# A nanobody against a Chitinimonas taiwanensis DUF2917 protein

A tryptophan on a β-strand marked the modelled binding site on the DUF2917 domain-containing protein from Chitinimonas taiwanensis. The binder was a 125-residue nanobody (VHH), numbered sequentially here, without an antibody numbering scheme. All structures and binding outcomes were computed, and none was measured.

Target sequence: MQQSYRLSKESLLTLPTRAGSCIAVESGVIWFTAAGADIVLGRGHSYQLAQDEALLIQALADTHFSLRSEARTPNLPLRLANLFGRNKLLSH

Starting nanobody: QVQLVESGGGSVQAGGSLRLSCAASGYLDDDYLVGWFRQAPGKEREGVAALLVGSGSTYYADSVKGRFTVSLDNAKNTVYLQMNSLKPEDTALYYCAAVKIGAVRIWNSRDYAYWGQGTQVTVSA

The two are predicted to dock like this:
């Protein structure tokens, strides 16, 4: 399953992800922390995620990226509950 | 293709300040990440600060937040590390490193392609 995202420069997105998922950047640059590593991911590159987690993603330029996930039932109790604490993080 | 030359190291007493410079002589276009790393004797090399050239975004290790500032002078193609409130624990050989971004773990020195020779910083009590 693949989902596409568009972010303007400096915007933030919290994205629930599963182990084995792959983030691929079509244009722009994103920064995120995955499994304790701080990653900068640029156009034409991809990154495979090692664990289930909610990623906080910052666009460092106007960005188009996709998330490809393996189909399975999520086991995370924190689906999007924290997004509302993230209203300040996602807007502006 | 990118050559990096650090300067500005030296000896200073605790509480003092130093500014390190990393002059680049090749192309550092907007897609470059420049990182400062340090290595003390008997310790592993660790990331200190980083700057993404195009966006100007900066990143700091927890041990230096609030004391160190990384900045870029585009006209001189030079990245600076301003180190304030220095402690003896900051004593190390400091390296500038750069990489054209693809997928980079900011604090993983193995992901960086170009390295300077290092400049020594010594902080006495």
């Amino acid at each position: 399953m693949q989902q596409s995202y568009r972010l303007s420069k400096e915007s933030l997105l919290t994205l629930p992800t599963r182990a084995g998922s792959c983030i691929a950047v079509e244009s722009g640059v994103i920064w995120f922390t995955a499994a304790g590593a701080d990653i900068v991911l640029g156009r034409g590159h991809s990154y495979q995620l090692a664990q289930d987690e909610a990623l906080l993603i910052q666009a460092l330029a106007d960005t188009h990226f996709s998330l490809r996930s393996e189909a399975r039932t999520p086991n995370l109790p924190l689906r999007l509950a924290n997004l509302f604490g993230r209203n300040k993080l996602l807007s502006h | 293709q990118v050559q990096l030359v650090e300067s500005g190291g030296g000896s200073v007493q605790a509480g003092g300040s130093l500014r390190l410079s990393c002059a680049a002589s090749g192309y550092l276009d907007d897609d470059y990440l420049v990182g400062w790393f340090r290595q003390a004797p008997g310790k592993e090399r660790e990331g200190v600060a980083a700057l993404l050239v195009g966006s100007g975004s900066t990143y700091y290790a927890d041990s230096v937040k609030g004391r160190f500032t990384v900045s870029l002078d585009n006209a001189k193609n030079t990245v600076y590390l301003q180190m304030n409130s220095l402690k003896p624990e900051d004593t190390a050989l400091y390296y500038c490193a750069a990489v054209k971004i693809g997928a980079v773990r900011i604090w993983n020195s193995r992901d960086y392609a170009y390295w300077g020779q290092g400049t020594q910083v010594t902080v006495s009590a």

In the starting model, CDR3 ran along the target, its Gly102, Val104 and Ile106 forming backbone hydrogen bonds with target Gly42, Val40 and Asp38, respectively. From CDR2, Tyr59 lay against target Trp31 and Leu52 against target Leu60. Each candidate made one substitution in the template, meaning the best design at that point.

## CDR3 along the target strand

Against the target, the I101L variant was predicted to perform worse than the template. Ile101 had rested on target Val29 and Val40, whereas the leucine candidate could not be placed reliably. The two side chains are equal in size, so isoleucine's branch next to the backbone may have mattered.

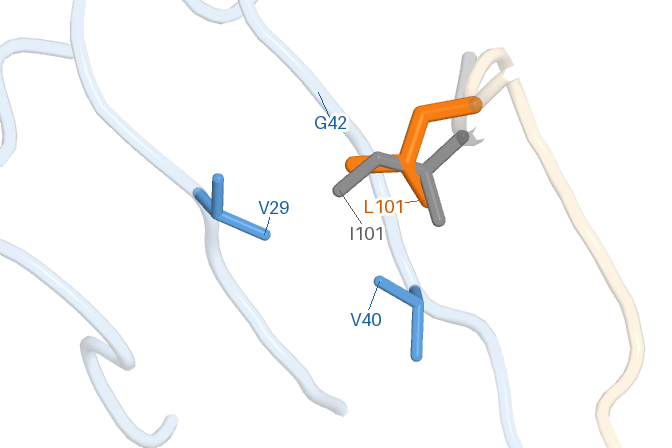
I101L beside target Val29, Val40 and Gly42, with the old side chain gray, the new one orange and the target's residues blue. Throughout, dashed lines are the polar contacts of just the one model drawn; the discussion ignores those that don't recur across predictions.

For V104A, the predicted binding verdict was strongly unfavorable. Val104 had paired its backbone with target Val40, and with alanine no dependable binding geometry emerged. Alanine can make the same backbone bonds, but valine's preference for extended conformations may have kept the loop in shape.

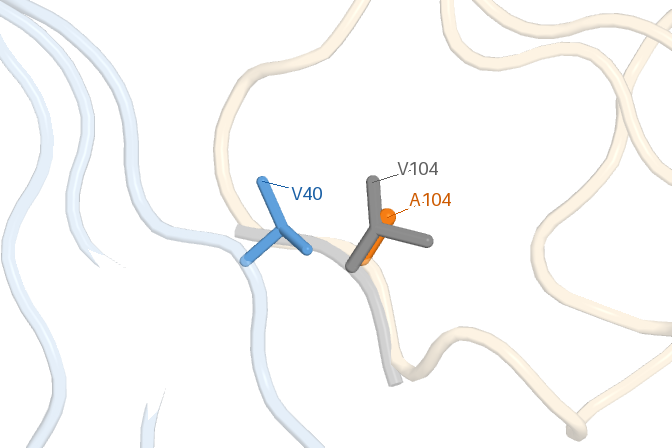
V104A beside target Val40.

G102N left the nanobody about as good a binder in the prediction. Asparagine kept the backbone bond to target Gly42 and reached target His45, while binder Ile101 lost touch with target Val29. Gain and loss may have cancelled, and the starting design remained the template.

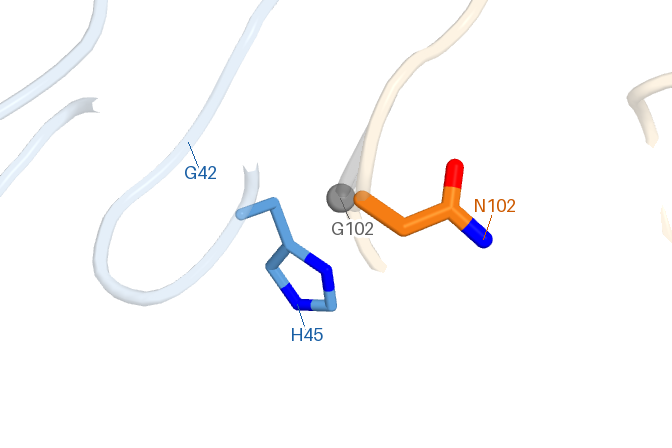
G102N beside target Gly42 and His45.

## CDR2 near Leu60 and Trp31

S55H greatly improved predicted binding relative to the template. Ser55 had only grazed target Leu60, while the longer histidine hydrogen-bonded to that residue's backbone. The added reach may have helped in this setting, and the candidate became the template.

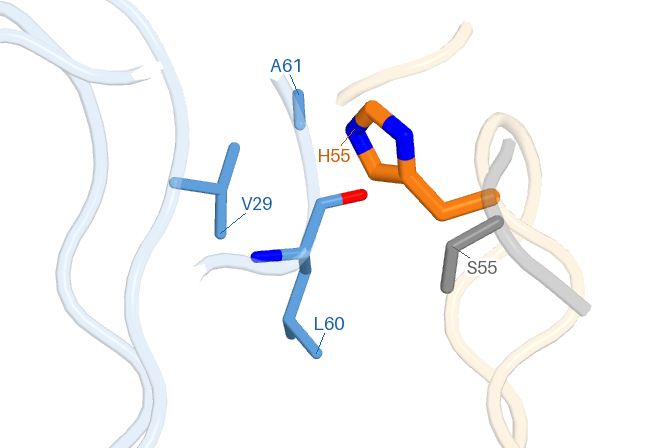
S55H beside target Val29, Leu60 and Ala61.

The Y59F variant was computed to perform far better than the new template. Both rings lay against target Trp31, so removing the hydroxyl may have suited this nonpolar surface. Binder Ser57 also gained contact with target Leu60, although His55 lost its hydrogen bond there. Y59F was carried forward together with S55H.

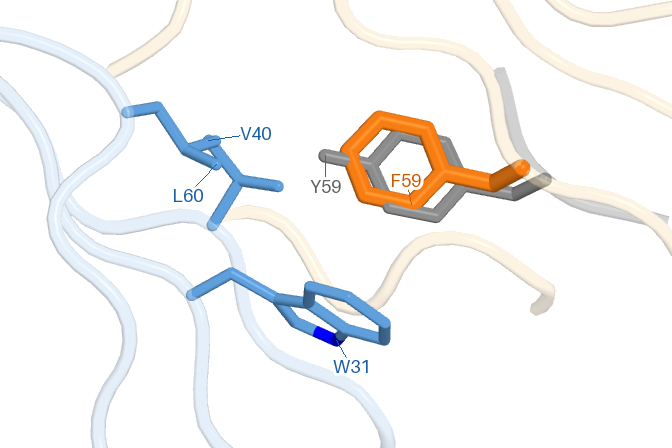
Y59F beside target Trp31, Val40 and Leu60.

## CDR3 between Gly42 and Asp38

The modelled verdict on G102P was strongly unfavorable. Like asparagine, proline kept the bond to target Gly42, touched target His45 and cost binder Ile101 its contact with target Val29. The contacts therefore did not explain the difference, though proline's rigid backbone may have strained the loop.

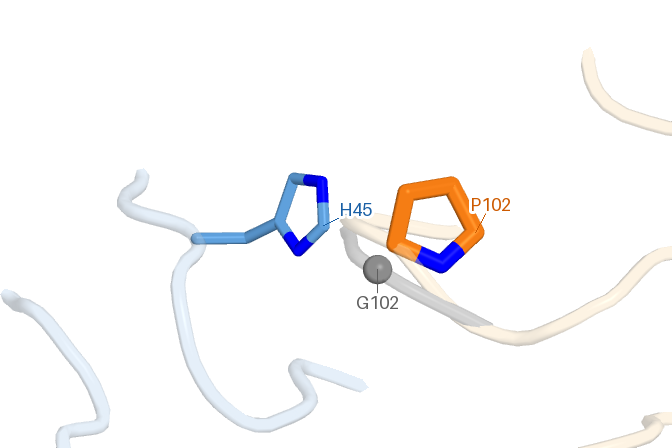
G102P beside target His45, with the old binder laid onto the new pose.

I106D made the nanobody a much weaker binder in the model. Ile106 had bonded to the backbone of target Asp38 and leaned on both Asp38 and Val40, but the aspartate candidate had no trustworthy placement. It probably suffered from losing nonpolar surface and bringing one negative charge close to another.

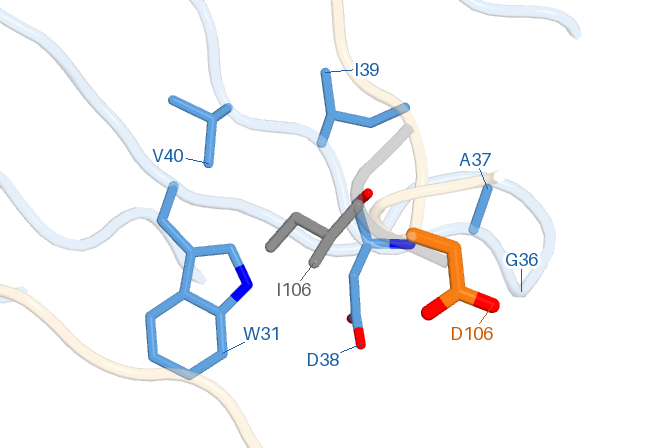
I106D laid onto the earlier design's pose, near target Trp31, Asp38 and Val40.

R105Y reduced predicted binding. Arg105 in this template only brushed target Ala37, Asp38 and Ile39. Tyrosine settled against target Ala37, Ile39 and Tyr47 and hydrogen-bonded to Tyr47, while the backbone of binder His55 gained a bond to target Lys9. These richer contacts did not account for the decline, though losing a positive charge near Asp38 may have contributed.

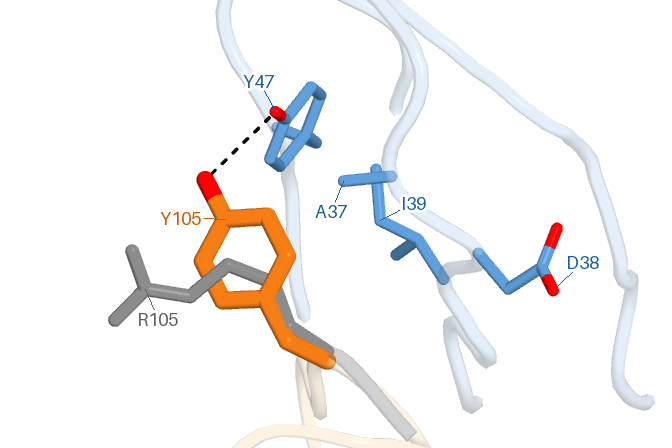
R105Y beside target Ala37, Asp38, Ile39 and Tyr47.

## Around Val29

Against the target, I101Y was predicted to perform far worse than the template. Tyrosine kept isoleucine's contacts with target Val29 and Val40 and extended to Gly42. No lost contact explained the drop, but a bulky ring may have fitted poorly where a compact, branched side chain had sat.

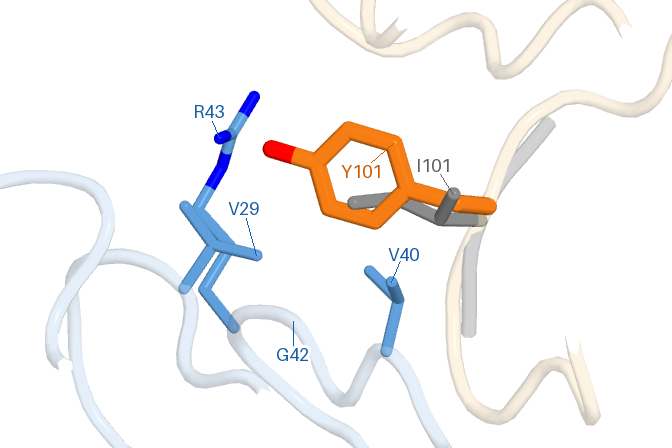
I101Y beside target Val29, Val40, Gly42 and Arg43.

For H55Y, back in CDR2, the computed verdict was neutral. His55 now rested on target Val29, and tyrosine kept that contact while adding target Ala61. Binder Leu52 lost target Leu60 and binder Ile101 lost Val29, which may have offset the addition. The template kept histidine.

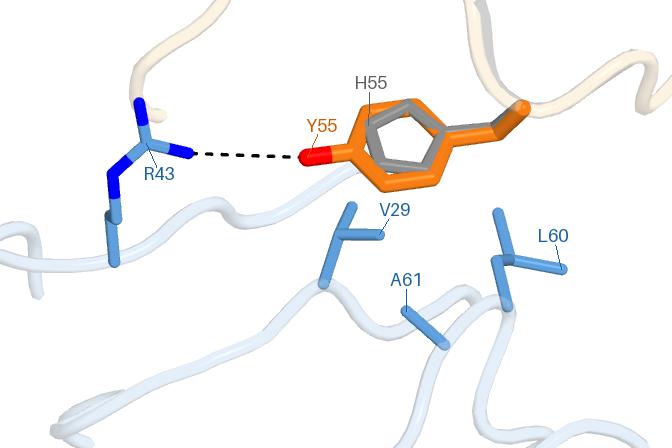
H55Y beside target Val29, Arg43, Leu60 and Ala61, with the old binder laid onto the new pose.

I101V left the nanobody an about equally good binder by prediction and was not adopted. The shorter valine held on to target Val40 but no longer reached Val29. It shares isoleucine's β-branch, which leucine and tyrosine lack, suggesting that this shape mattered more than touching Val29.

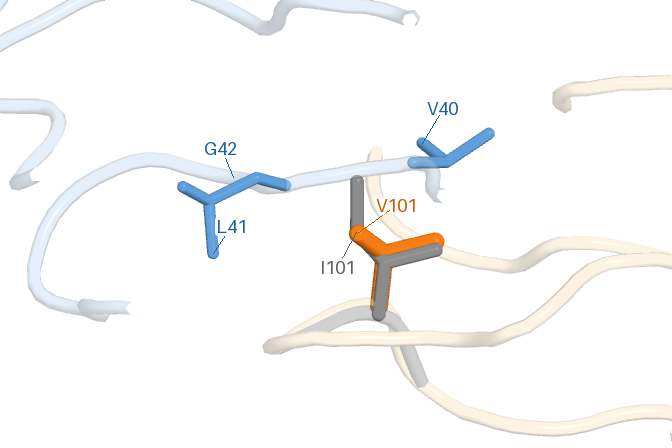
I101V beside target Val40, Leu41 and Gly42, with the old binder laid onto the new pose.

The reversion H55S did essentially nothing to predicted binding. Serine sat against target Leu60, exchanging it for histidine's contact with target Val29. Histidine's large earlier advantage thus did not persist alongside Phe59, perhaps because its hydrogen bond was already gone. The template stayed unchanged.

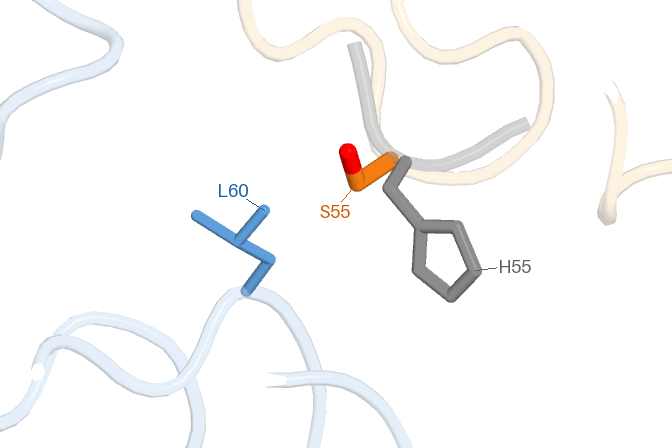
H55S beside target Leu60, with the old binder laid onto the new pose.

## Trp31, Asp38 and the surrounding surface

The F59S variant was modelled as performing far worse than the template. Serine still touched target Trp31, and binder Ile106 gained contact with it too, but a small polar group probably could not replace the ring. Binder His55 also lost target Val29, and a salt bridge between Asp31 in CDR1 and target Arg43 disappeared.

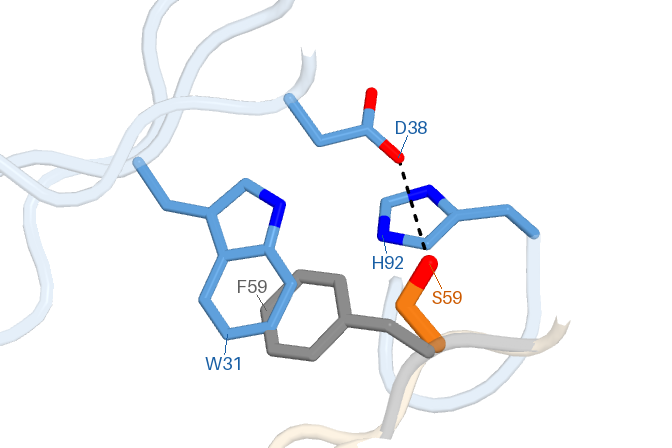
F59S with target Trp31, Asp38 and His92, the old binder laid onto the new pose.

For F59A, the predicted verdict was strongly unfavorable. Alanine likewise touched target Trp31, again joined by binder Ile106, while binder Leu52 lost target Leu60. Because a small nonpolar residue fared poorly too, the broad aromatic surface seemed to be what counted.

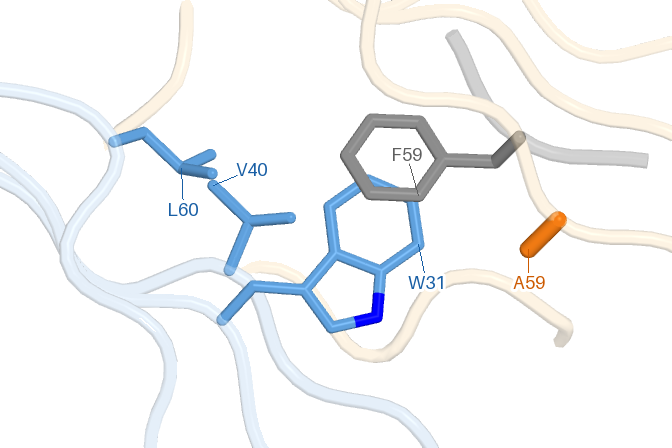
F59A beside target Trp31, Val40 and Leu60.

W107R, in CDR3, left the nanobody a weaker binder in the prediction. Trp107 had both lain against target Asp38 and hydrogen-bonded to it. Arginine formed a salt bridge instead, and binder Leu52 lost target Leu60. The charge pairing apparently did not repay the loss of the indole's close fit.

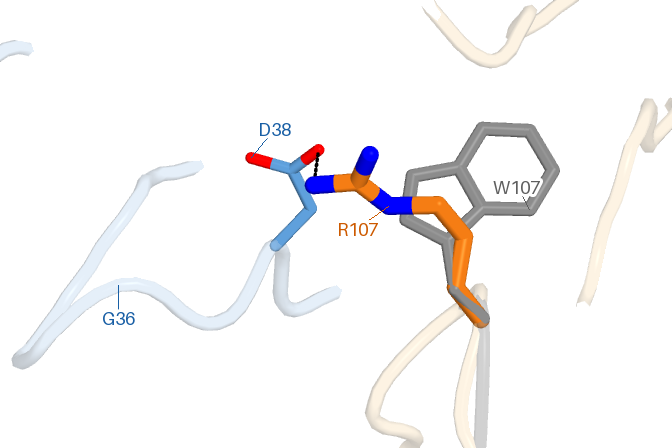
W107R beside target Gly36 and Asp38.

H55R had essentially no effect on computed binding and was not kept. Arginine retained histidine's contact with target Val29 and added Ala61, while binder Asp31 lost its salt bridge to target Arg43. This CDR2 position appeared to accept very different side chains.

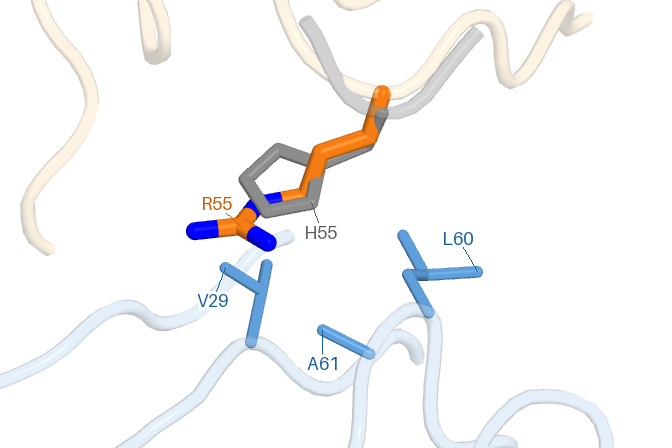
H55R beside target Val29, Leu60 and Ala61.

Against the target, I101Q was predicted to perform worse than the template. Where isoleucine had sat firmly on target Val29 and Val40, glutamine only skimmed them, along with Gly42 and His45. The bridge from binder Asp31 to target Arg43 was also lost. A polar side chain without a β-branch probably matched this patch poorly.

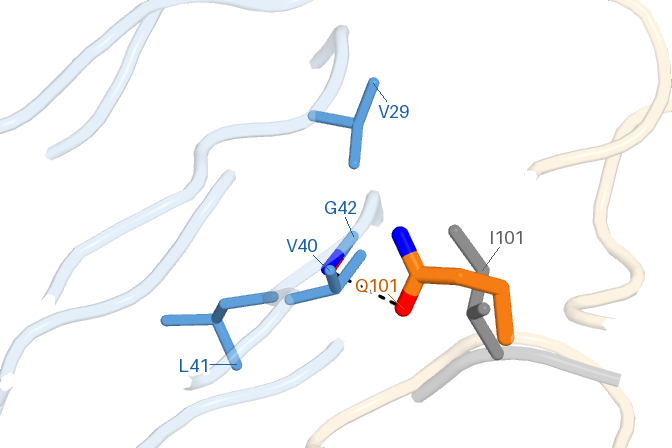
I101Q beside target Val29, Val40, Leu41 and Gly42.

## The whole interface

The best design overall was S55H+Y59F. It was predicted to bind far better than the starting nanobody, and its interface was modelled with confidence.

Final sequence: QVQLVESGGGSVQAGGSLRLSCAASGYLDDDYLVGWFRQAPGKEREGVAALLVGHGSTFYADSVKGRFTVSLDNAKNTVYLQMNSLKPEDTALYYCAAVKIGAVRIWNSRDYAYWGQGTQVTVSA

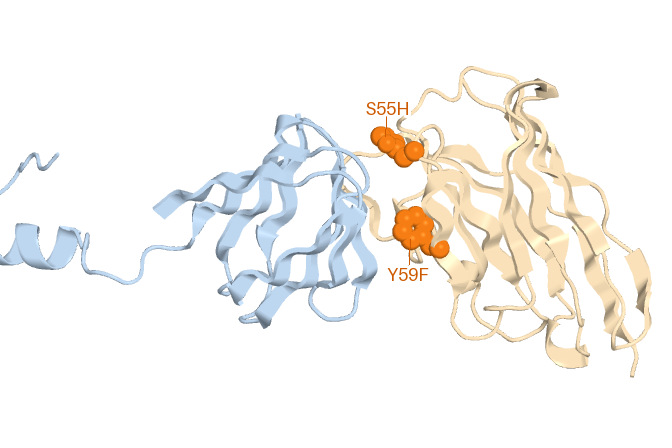
The final complex, with the target pale blue, the binder pale orange and the side chains that differ from the start as orange spheres.

The predictions favored a CDR3 paired backbone to backbone with target Asp38, Val40 and Gly42. Along it, they preferred a β-branched nonpolar residue at binder position 101 (isoleucine or valine), valine at 104, isoleucine at 106, arginine over tyrosine at 105, and tryptophan at 107 against target Asp38. Position 102 accepted glycine or asparagine. In CDR2, they favored an aromatic ring at 59 against target Trp31, with phenylalanine ahead of tyrosine. Once Phe59 was present, histidine, serine, tyrosine and arginine were about equivalent at 55.

The models argued against small residues at 59, alanine at 104, proline at 102, aspartate at 106, arginine at 107, and leucine, tyrosine or glutamine at 101. Overall, they favored keeping the shape of CDR3 and covering target Trp31 with a nonpolar ring over simply adding contacts.